# Reading a nanobody's interface with FliT

The target is flagellar protein FliT from Bacillales.

Target sequence: MSREILLELDDLLQAERELTGLLAALRSDEQEARVMYARLQDWKGQSANVLRDQIEVFFMEISRRIREIEEQKSALVQYVQYMKQVDGAS

Starting nanobody sequence: EVQLVESGGGLVQPGGSLTLSCAASGSGLPITFMAWYRQAPGKKRELVAGIFGDGYLLYADSVKGRFTISRDNAKNSVYLQMNSLRAEDTAVYYCAVQYRGSDGEFHWGQGTLVTVSS

Predicted starting complex, target first:
Amino acid sequence: MSREILLELDDLLQAERELTGLLAALRSDEQEARVMYARLQDWKGQSANVLRDQIEVFFMEISRRIREIEEQKSALVQYVQYMKQVDGAS
Amino acid sequence: EVQLVESGGGLVQPGGSLTLSCAASGSGLPITFMAWYRQAPGKKRELVAGIFGDGYLLYADSVKGRFTISRDNAKNSVYLQMNSLRAEDTAVYYCAVQYRGSDGEFHWGQGTLVTVSS
């Protein structure tokens, strides 16, 4: 494997580790938000309904962000495998 | 008019199993959250397990690995499979449902008693 490919591969593997850490943090935040939502069962009135609507928007957005990061991580893993194959063929 | 019909409670020995069921009717709006809460004497009502419309699951730490929540969207029903029951699981169990566009209000069943005793 050439020196240039090894250096690029190291950067890509570091990026993969960082994306994995970001996903773990986002999943933890989502769980905390969903627990807080479930604990609002006795809070009533217009302000409670507005807050619940905002939290539902947040759930949609965090789910979208997690999916996007999962896709980016999957694409990165595929590219790393491609680079290994190209070098291994030499 | 939203109605919740709960069933499956009863008396069971420690280590035993029960399945709770709750059928929701009276709304055409999508369900955003379905859950089981419980209230033991002298305690506040607490979440046991919940399932969001997108399938996200919540469990209280005290029931993880022993209880399983599931839903049947065609029947607007939620189930709680309760295994390895302990005396501390004794409580009235309440089904709760939240619909999108219903001002975010939780709708509650009447409760079903679960007693775990020798």

Every structure here, and every gain, loss or lack of change, was computed rather than measured.

## CDR1 and the tip of CDR3

The first variant, F33L/D103Q (numbered sequentially along the chain), was expected to be a stronger binder than the starting nanobody. In CDR1, leucine lay against target Y37 and A38, as phenylalanine had. In CDR3, the backbone hydrogen bond from position 103 to target N49 faded to a glancing contact, while binder T32 gained a contact with target Y37. These shifts do not clearly explain the gain, and neither replacement can take the credit alone. Both entered the baseline, the best design so far, from which each new variant was made and against which it was judged.

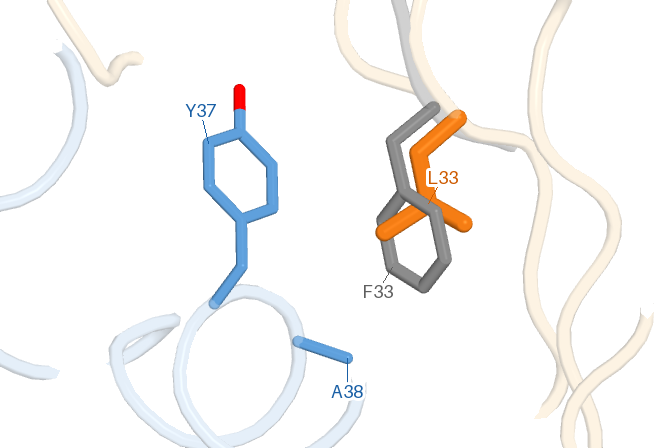
F33L beside target Y37 and A38, with the old side chain gray, the new one orange and target residues blue. Each close-up shows one of several predicted models, with close polar atoms joined by dashes; only those that persist from model to model count as bonds in the text.

## CDR2 along the R34 helix, and the CDR3 glycine

Y56E/G104S was expected to hurt greatly. Binder Y56 had rested on target E30, Q31 and R34 and hydrogen-bonded to the Q31 backbone, while the backbone of binder G104 had bonded to target R52. The variant could not be placed reliably on FliT. Glutamate would remove the ring and bring negative charge near E30, and serine might restrict the CDR3 backbone, so either could be responsible.

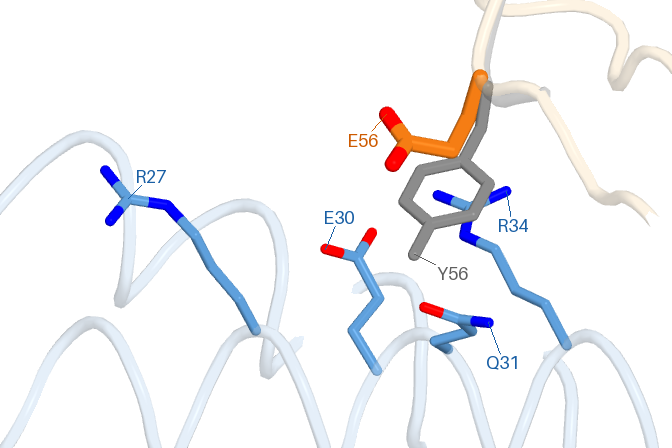
Y56E, laid onto the baseline pose, near target R27, E30, Q31 and R34.

L33F/D54N gave what was expected to be a far weaker binder. With no dependable model of the complex, the clues lie in the old contacts: binder L33 on target Y37 and A38, and binder D54 in a salt bridge with target R34. Phenylalanine had already fitted at position 33 in the starting design, so suspicion falls on the asparagine, which resembles aspartate in shape but lacks its charge.

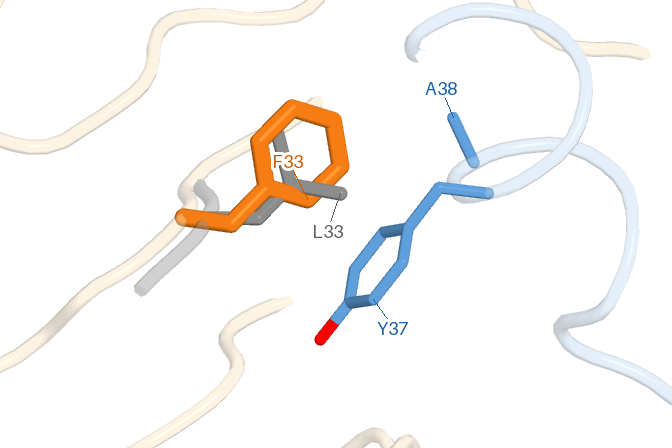
L33F, overlaid on the baseline pose, with target Y37 and A38.

On its own, Y56M was expected to weaken binding sharply. Methionine is hydrophobic and fairly long, yet no convincing bound arrangement emerged. A flexible chain probably cannot cover target E30, Q31 and R34 as a flat ring does, and it has no hydroxyl to offer Q31.

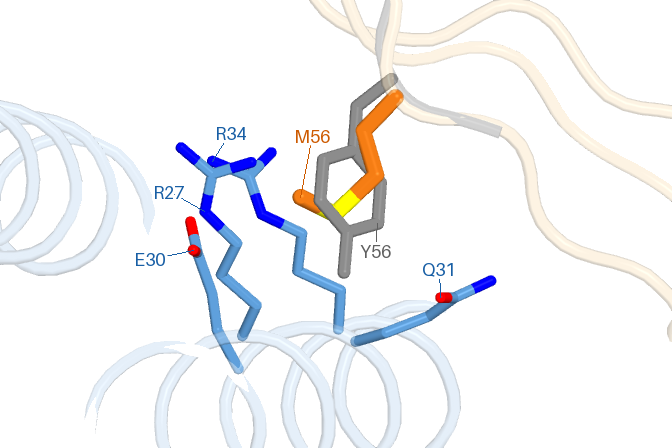
Y56M alongside target R27, E30, Q31 and R34.

Two arginines, Y56R/G104R, were expected to do serious harm. The nanobody's position became uncertain, leaving no sign that the new residue at 56 could pair with target E30. That spot also borders target R34, which might repel it, while the second arginine put bulk and positive charge where the binder backbone had met target R52.

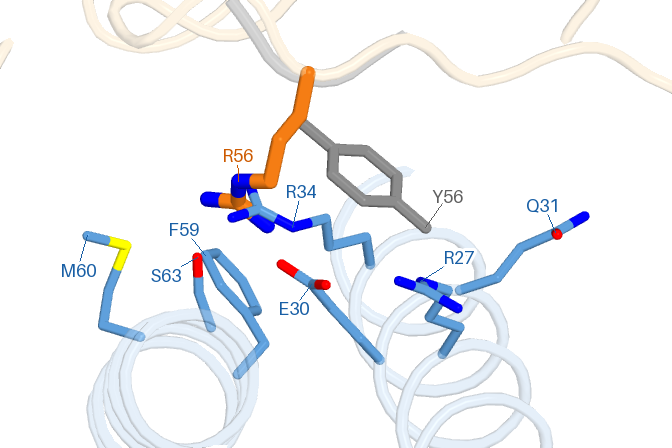
Y56R, superimposed on the baseline pose, with target residues including E30, Q31, R34 and F59.

With D54L, the expectation was a much weaker binder. Leucine cannot form the salt bridge to target R34, and no trustworthy complex was found. This single replacement supports the earlier suspicion about D54N: the position appears to need its negative charge.

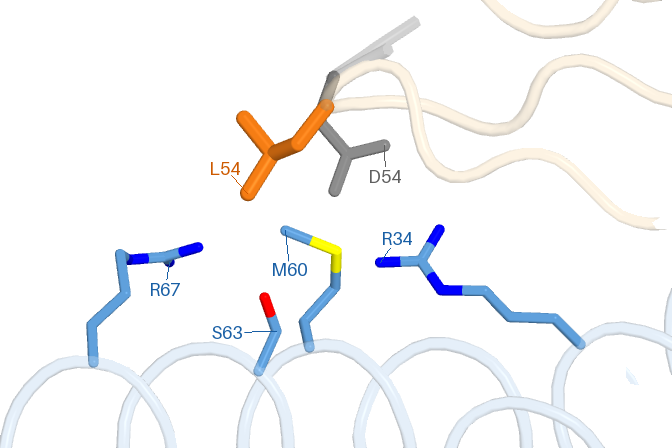
D54L, placed on the baseline pose, near target R34, M60, S63 and R67.

Y56K was expected to hurt severely. The tyrosine's contacts with target E30, Q31 and R34 gave way to no settled arrangement. Acidic, neutral and basic side chains had now all fared badly here, so loss of the tyrosine's ring and hydrogen bond is a simpler explanation than any particular charge.

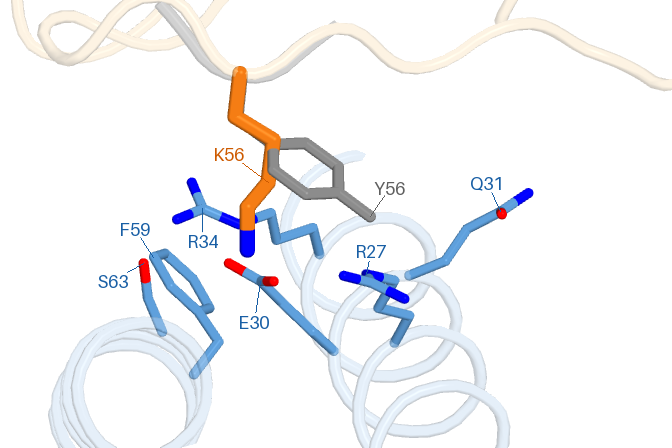
Y56K, laid onto the baseline pose, with target residues including R27, E30, Q31 and R34.

## CDR3 near target K44 and N49

A large loss of binding was expected from G104M. Glycine had offered a backbone hydrogen bond to target R52, whereas the methionine variant had no reliable placement. Lacking a side chain, glycine allows tight turns and close approaches, and this loop may have needed one or both. The earlier serine and arginine could have caused similar trouble. The baseline was still F33L/D103Q.

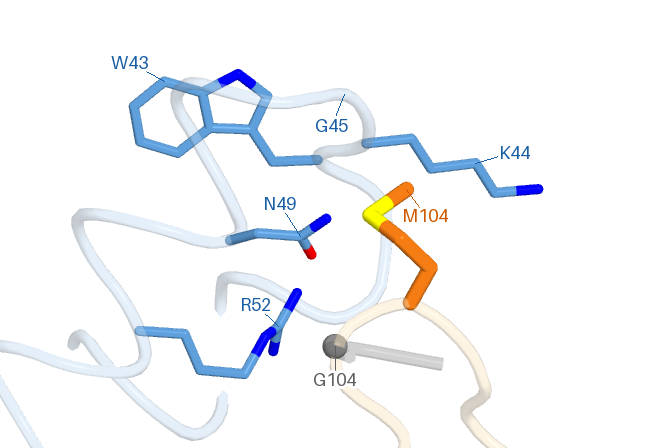
G104M near target W43, K44, G45, N49 and R52.

Next door, E105D was expected to help, and it joined the baseline. Glutamate had made no lasting contact with FliT, but aspartate settled against target K44. The two carry the same charge and differ by one methylene group, so the benefit probably came from geometry, with the shorter side chain fitting better beside this target loop.

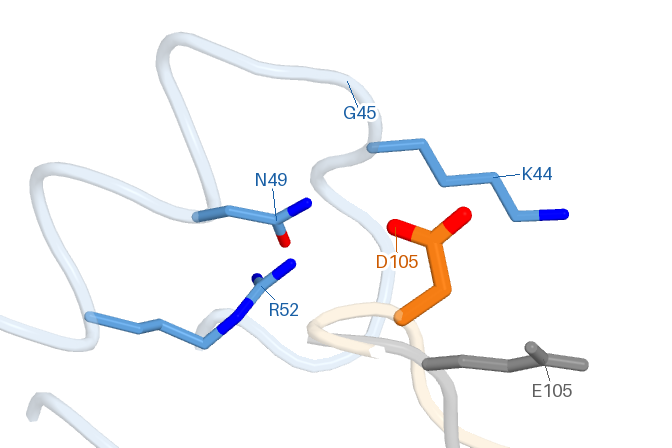
E105D with target K44, G45, N49 and R52.

## The side chains around target R34 and Y37

The pair L33F/Y56D was expected to bind far more weakly. Binder L33 had touched target Y37 and A38, and in this baseline binder Y56 lay on target E30 and R34. The new contacts could not be established. Given the single replacements at 56, losing the tyrosine is the likelier cause, perhaps aggravated by putting an acid beside E30.

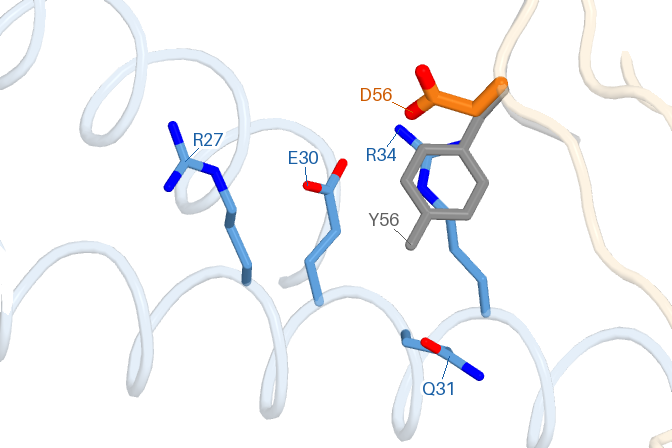
Y56D, overlaid on the baseline pose, beside target R27, E30, Q31 and R34.

For L33I/F52M, the expected effect was a steep drop in binding. Binder F52 had nestled among target R34, Y37 and F59, and binder L33 had shared the contact with target Y37. Both replacements stayed hydrophobic, yet the complex was no longer well defined. Shape may be the reason, since methionine lacks a flat face and isoleucine branches closer to the backbone than leucine.

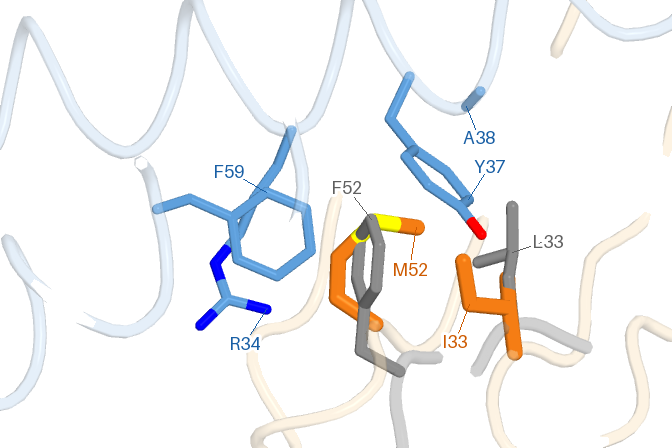
F52M and L33I, superimposed on the baseline pose, with target R34, Y37, A38 and F59.

L33F/Q98R was expected to be a stronger binder and became the baseline. Position 33 kept its contacts with target Y37 and A38. At 98, glutamine had leaned on target Y37, whereas arginine formed salt bridges with target D53 and E56 and a hydrogen bond to the target N49 backbone. It also lay against target R52, a like charge that the two acids may offset.

Nearby, binder G101 gained a backbone hydrogen bond to target D53 and binder D105 gained hydrogen bonds to target N49, although binder T32 left target Y37. This polar network makes R98 the plausible source of the gain, but it was not tested alone. The result also shows that F33 could be accommodated, which adds to the case against its earlier partners, D54N and Y56D.

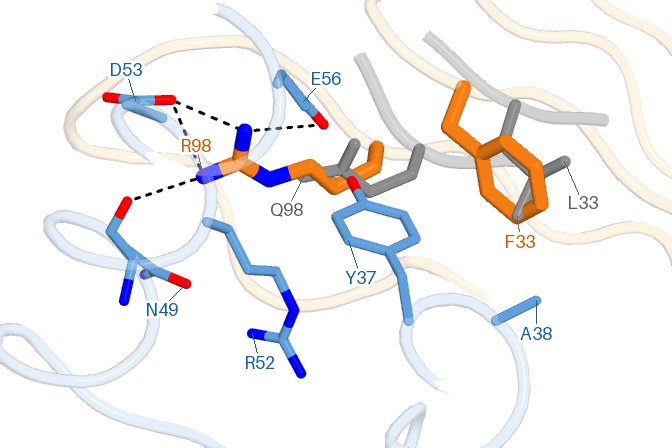
Q98R and L33F among target Y37, A38, N49, R52, D53 and E56.

## Packing and charge across the CDRs

L58R/D105Q was expected to hurt badly. Binder L58 had covered target R34 and V35, while binder D105 had touched target K44 and hydrogen-bonded to G45 and N49. No credible placement remained. Arginine beside R34 could be repelled, and the longer, neutral glutamine could upset the hydrogen bonds, but the two effects cannot be separated.

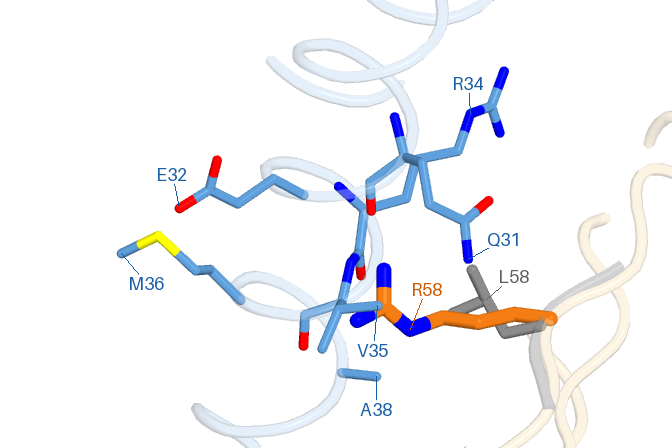
L58R, laid onto the baseline pose, with target residues including Q31, R34, V35 and A38.

Much weaker binding was expected of F52E/R98D. The modelling did not settle on a complex, and both replacements suggest a reason. One put a charge where a ring had fitted among target R34, Y37 and F59. The other reversed the charge facing target D53 and E56, presumably turning attraction into repulsion.

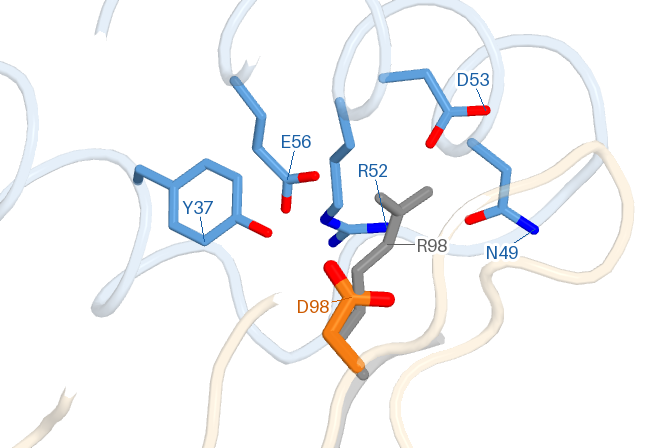
R98D, placed on the baseline pose, near target Y37, N49, R52, D53 and E56.

R100A was expected to make little difference and was not carried forward. Arginine had formed a salt bridge with target E56, while alanine only grazed target D53. The bridge may have been dispensable because binder R98 also paired with E56. A contact seen in a model does not necessarily contribute much.

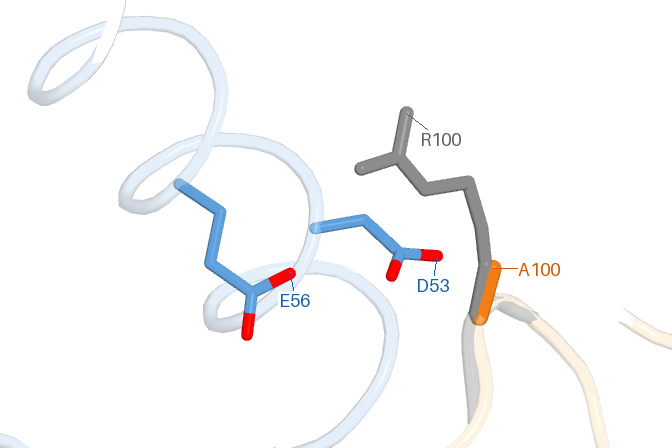
R100A beside target D53 and E56.

The variant F33V/D105R was expected to be a far weaker binder. The nanobody shifted on FliT, and valine only brushed target Y37, where phenylalanine had covered both Y37 and A38. Arginine at 105 kept none of the aspartate's contacts with target K44, G45 and N49, and binder F106 lost target R52. A smaller hydrophobic side chain and a positive charge near K44 could each have contributed.

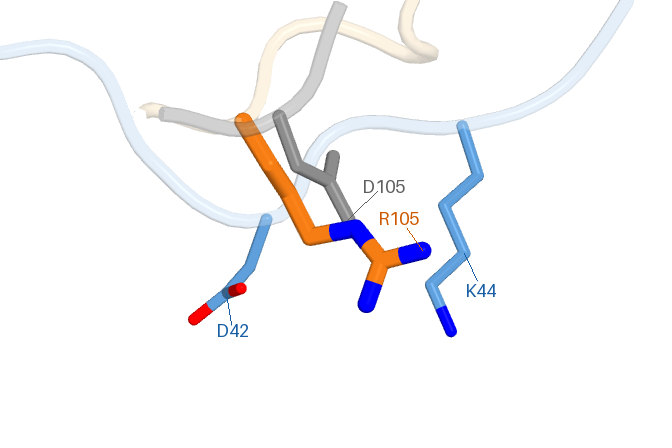
D105R near target D42 and K44, with the old binder laid onto the new pose.

F106T was expected to hurt, though less drastically. Phenylalanine had spanned target Q41 and R52. Threonine kept the Q41 contact and added a hydrogen bond to it, but no longer reached R52. Elsewhere, binder F33 picked up Q41 and binder D105 lost its backbone hydrogen bond to target N49. The new contacts apparently did not make up for the ring's reach, and F106 stayed.

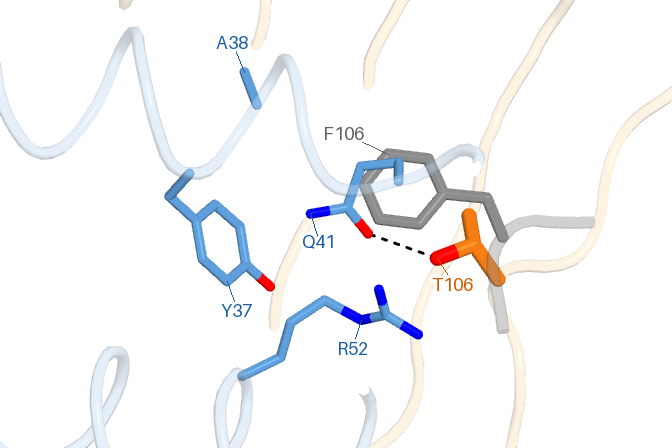
F106T with target Y37, A38, Q41 and R52.

F52G/S102A brought a large expected loss in binding and left the baseline unchanged. Its placement on FliT was unreliable. Binder S102 had only skimmed target N49, whereas binder F52 had engaged target R34, Y37 and F59, so removal of the ring is the more likely cause.

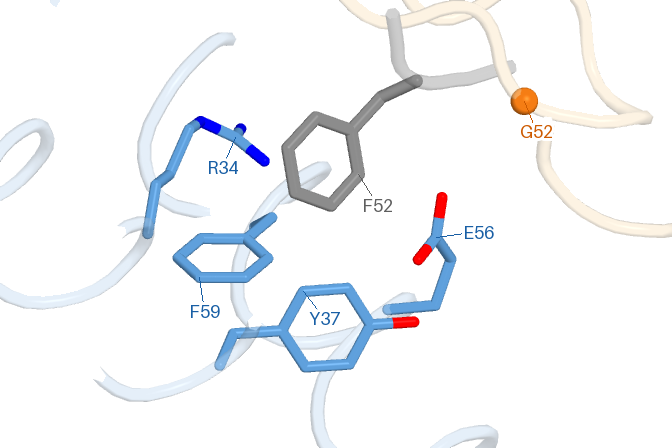
F52G beside target R34, Y37, E56 and F59.

## The interface as a whole

The best design was the baseline reached with L33F/Q98R. Because position 33 had returned to phenylalanine, it differed from the start by Q98R/D103Q/E105D. It was expected to be a far stronger binder than the starting nanobody, with moderate confidence in its predicted interface.

Final sequence: EVQLVESGGGLVQPGGSLTLSCAASGSGLPITFMAWYRQAPGKKRELVAGIFGDGYLLYADSVKGRFTISRDNAKNSVYLQMNSLRAEDTAVYYCAVRYRGSQGDFHWGQGTLVTVSS

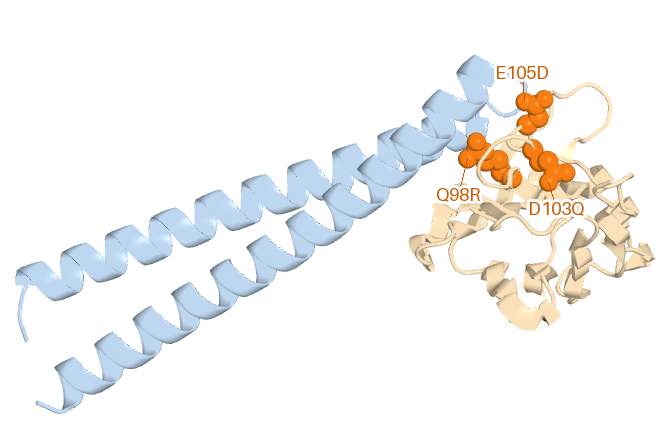
The final complex, with FliT pale blue, the nanobody pale orange and the side chains that differ from the start as orange spheres.

Around target R34, the predictions favor a CDR2 with an acid at 54 for the salt bridge and a tyrosine at 56 to cover target E30, Q31 and R34. Single replacements support both. They also favor an aromatic ring at binder 52 and a hydrophobic leucine at 58, though that evidence comes from paired replacements. Against target Y37 and A38, binder position 33 accepted phenylalanine or leucine, while isoleucine and valine appeared only in pairs that fared badly. Binder framework residues Y37, L47 and W108 added contacts around target A38 and Q41 but were never varied.

In CDR3, the predictions favor arginine at 98 facing target D53 and E56, glycine at 104, a short acid at 105 beside target K44 and N49, and a ring at 106 spanning target Q41 and R52. Binder R100 appears dispensable with R98 present. They argue against trading the interface rings for flexible or small side chains, neutralizing binder D54, adding bulk at 104, and reversing the charges at 98 or 105.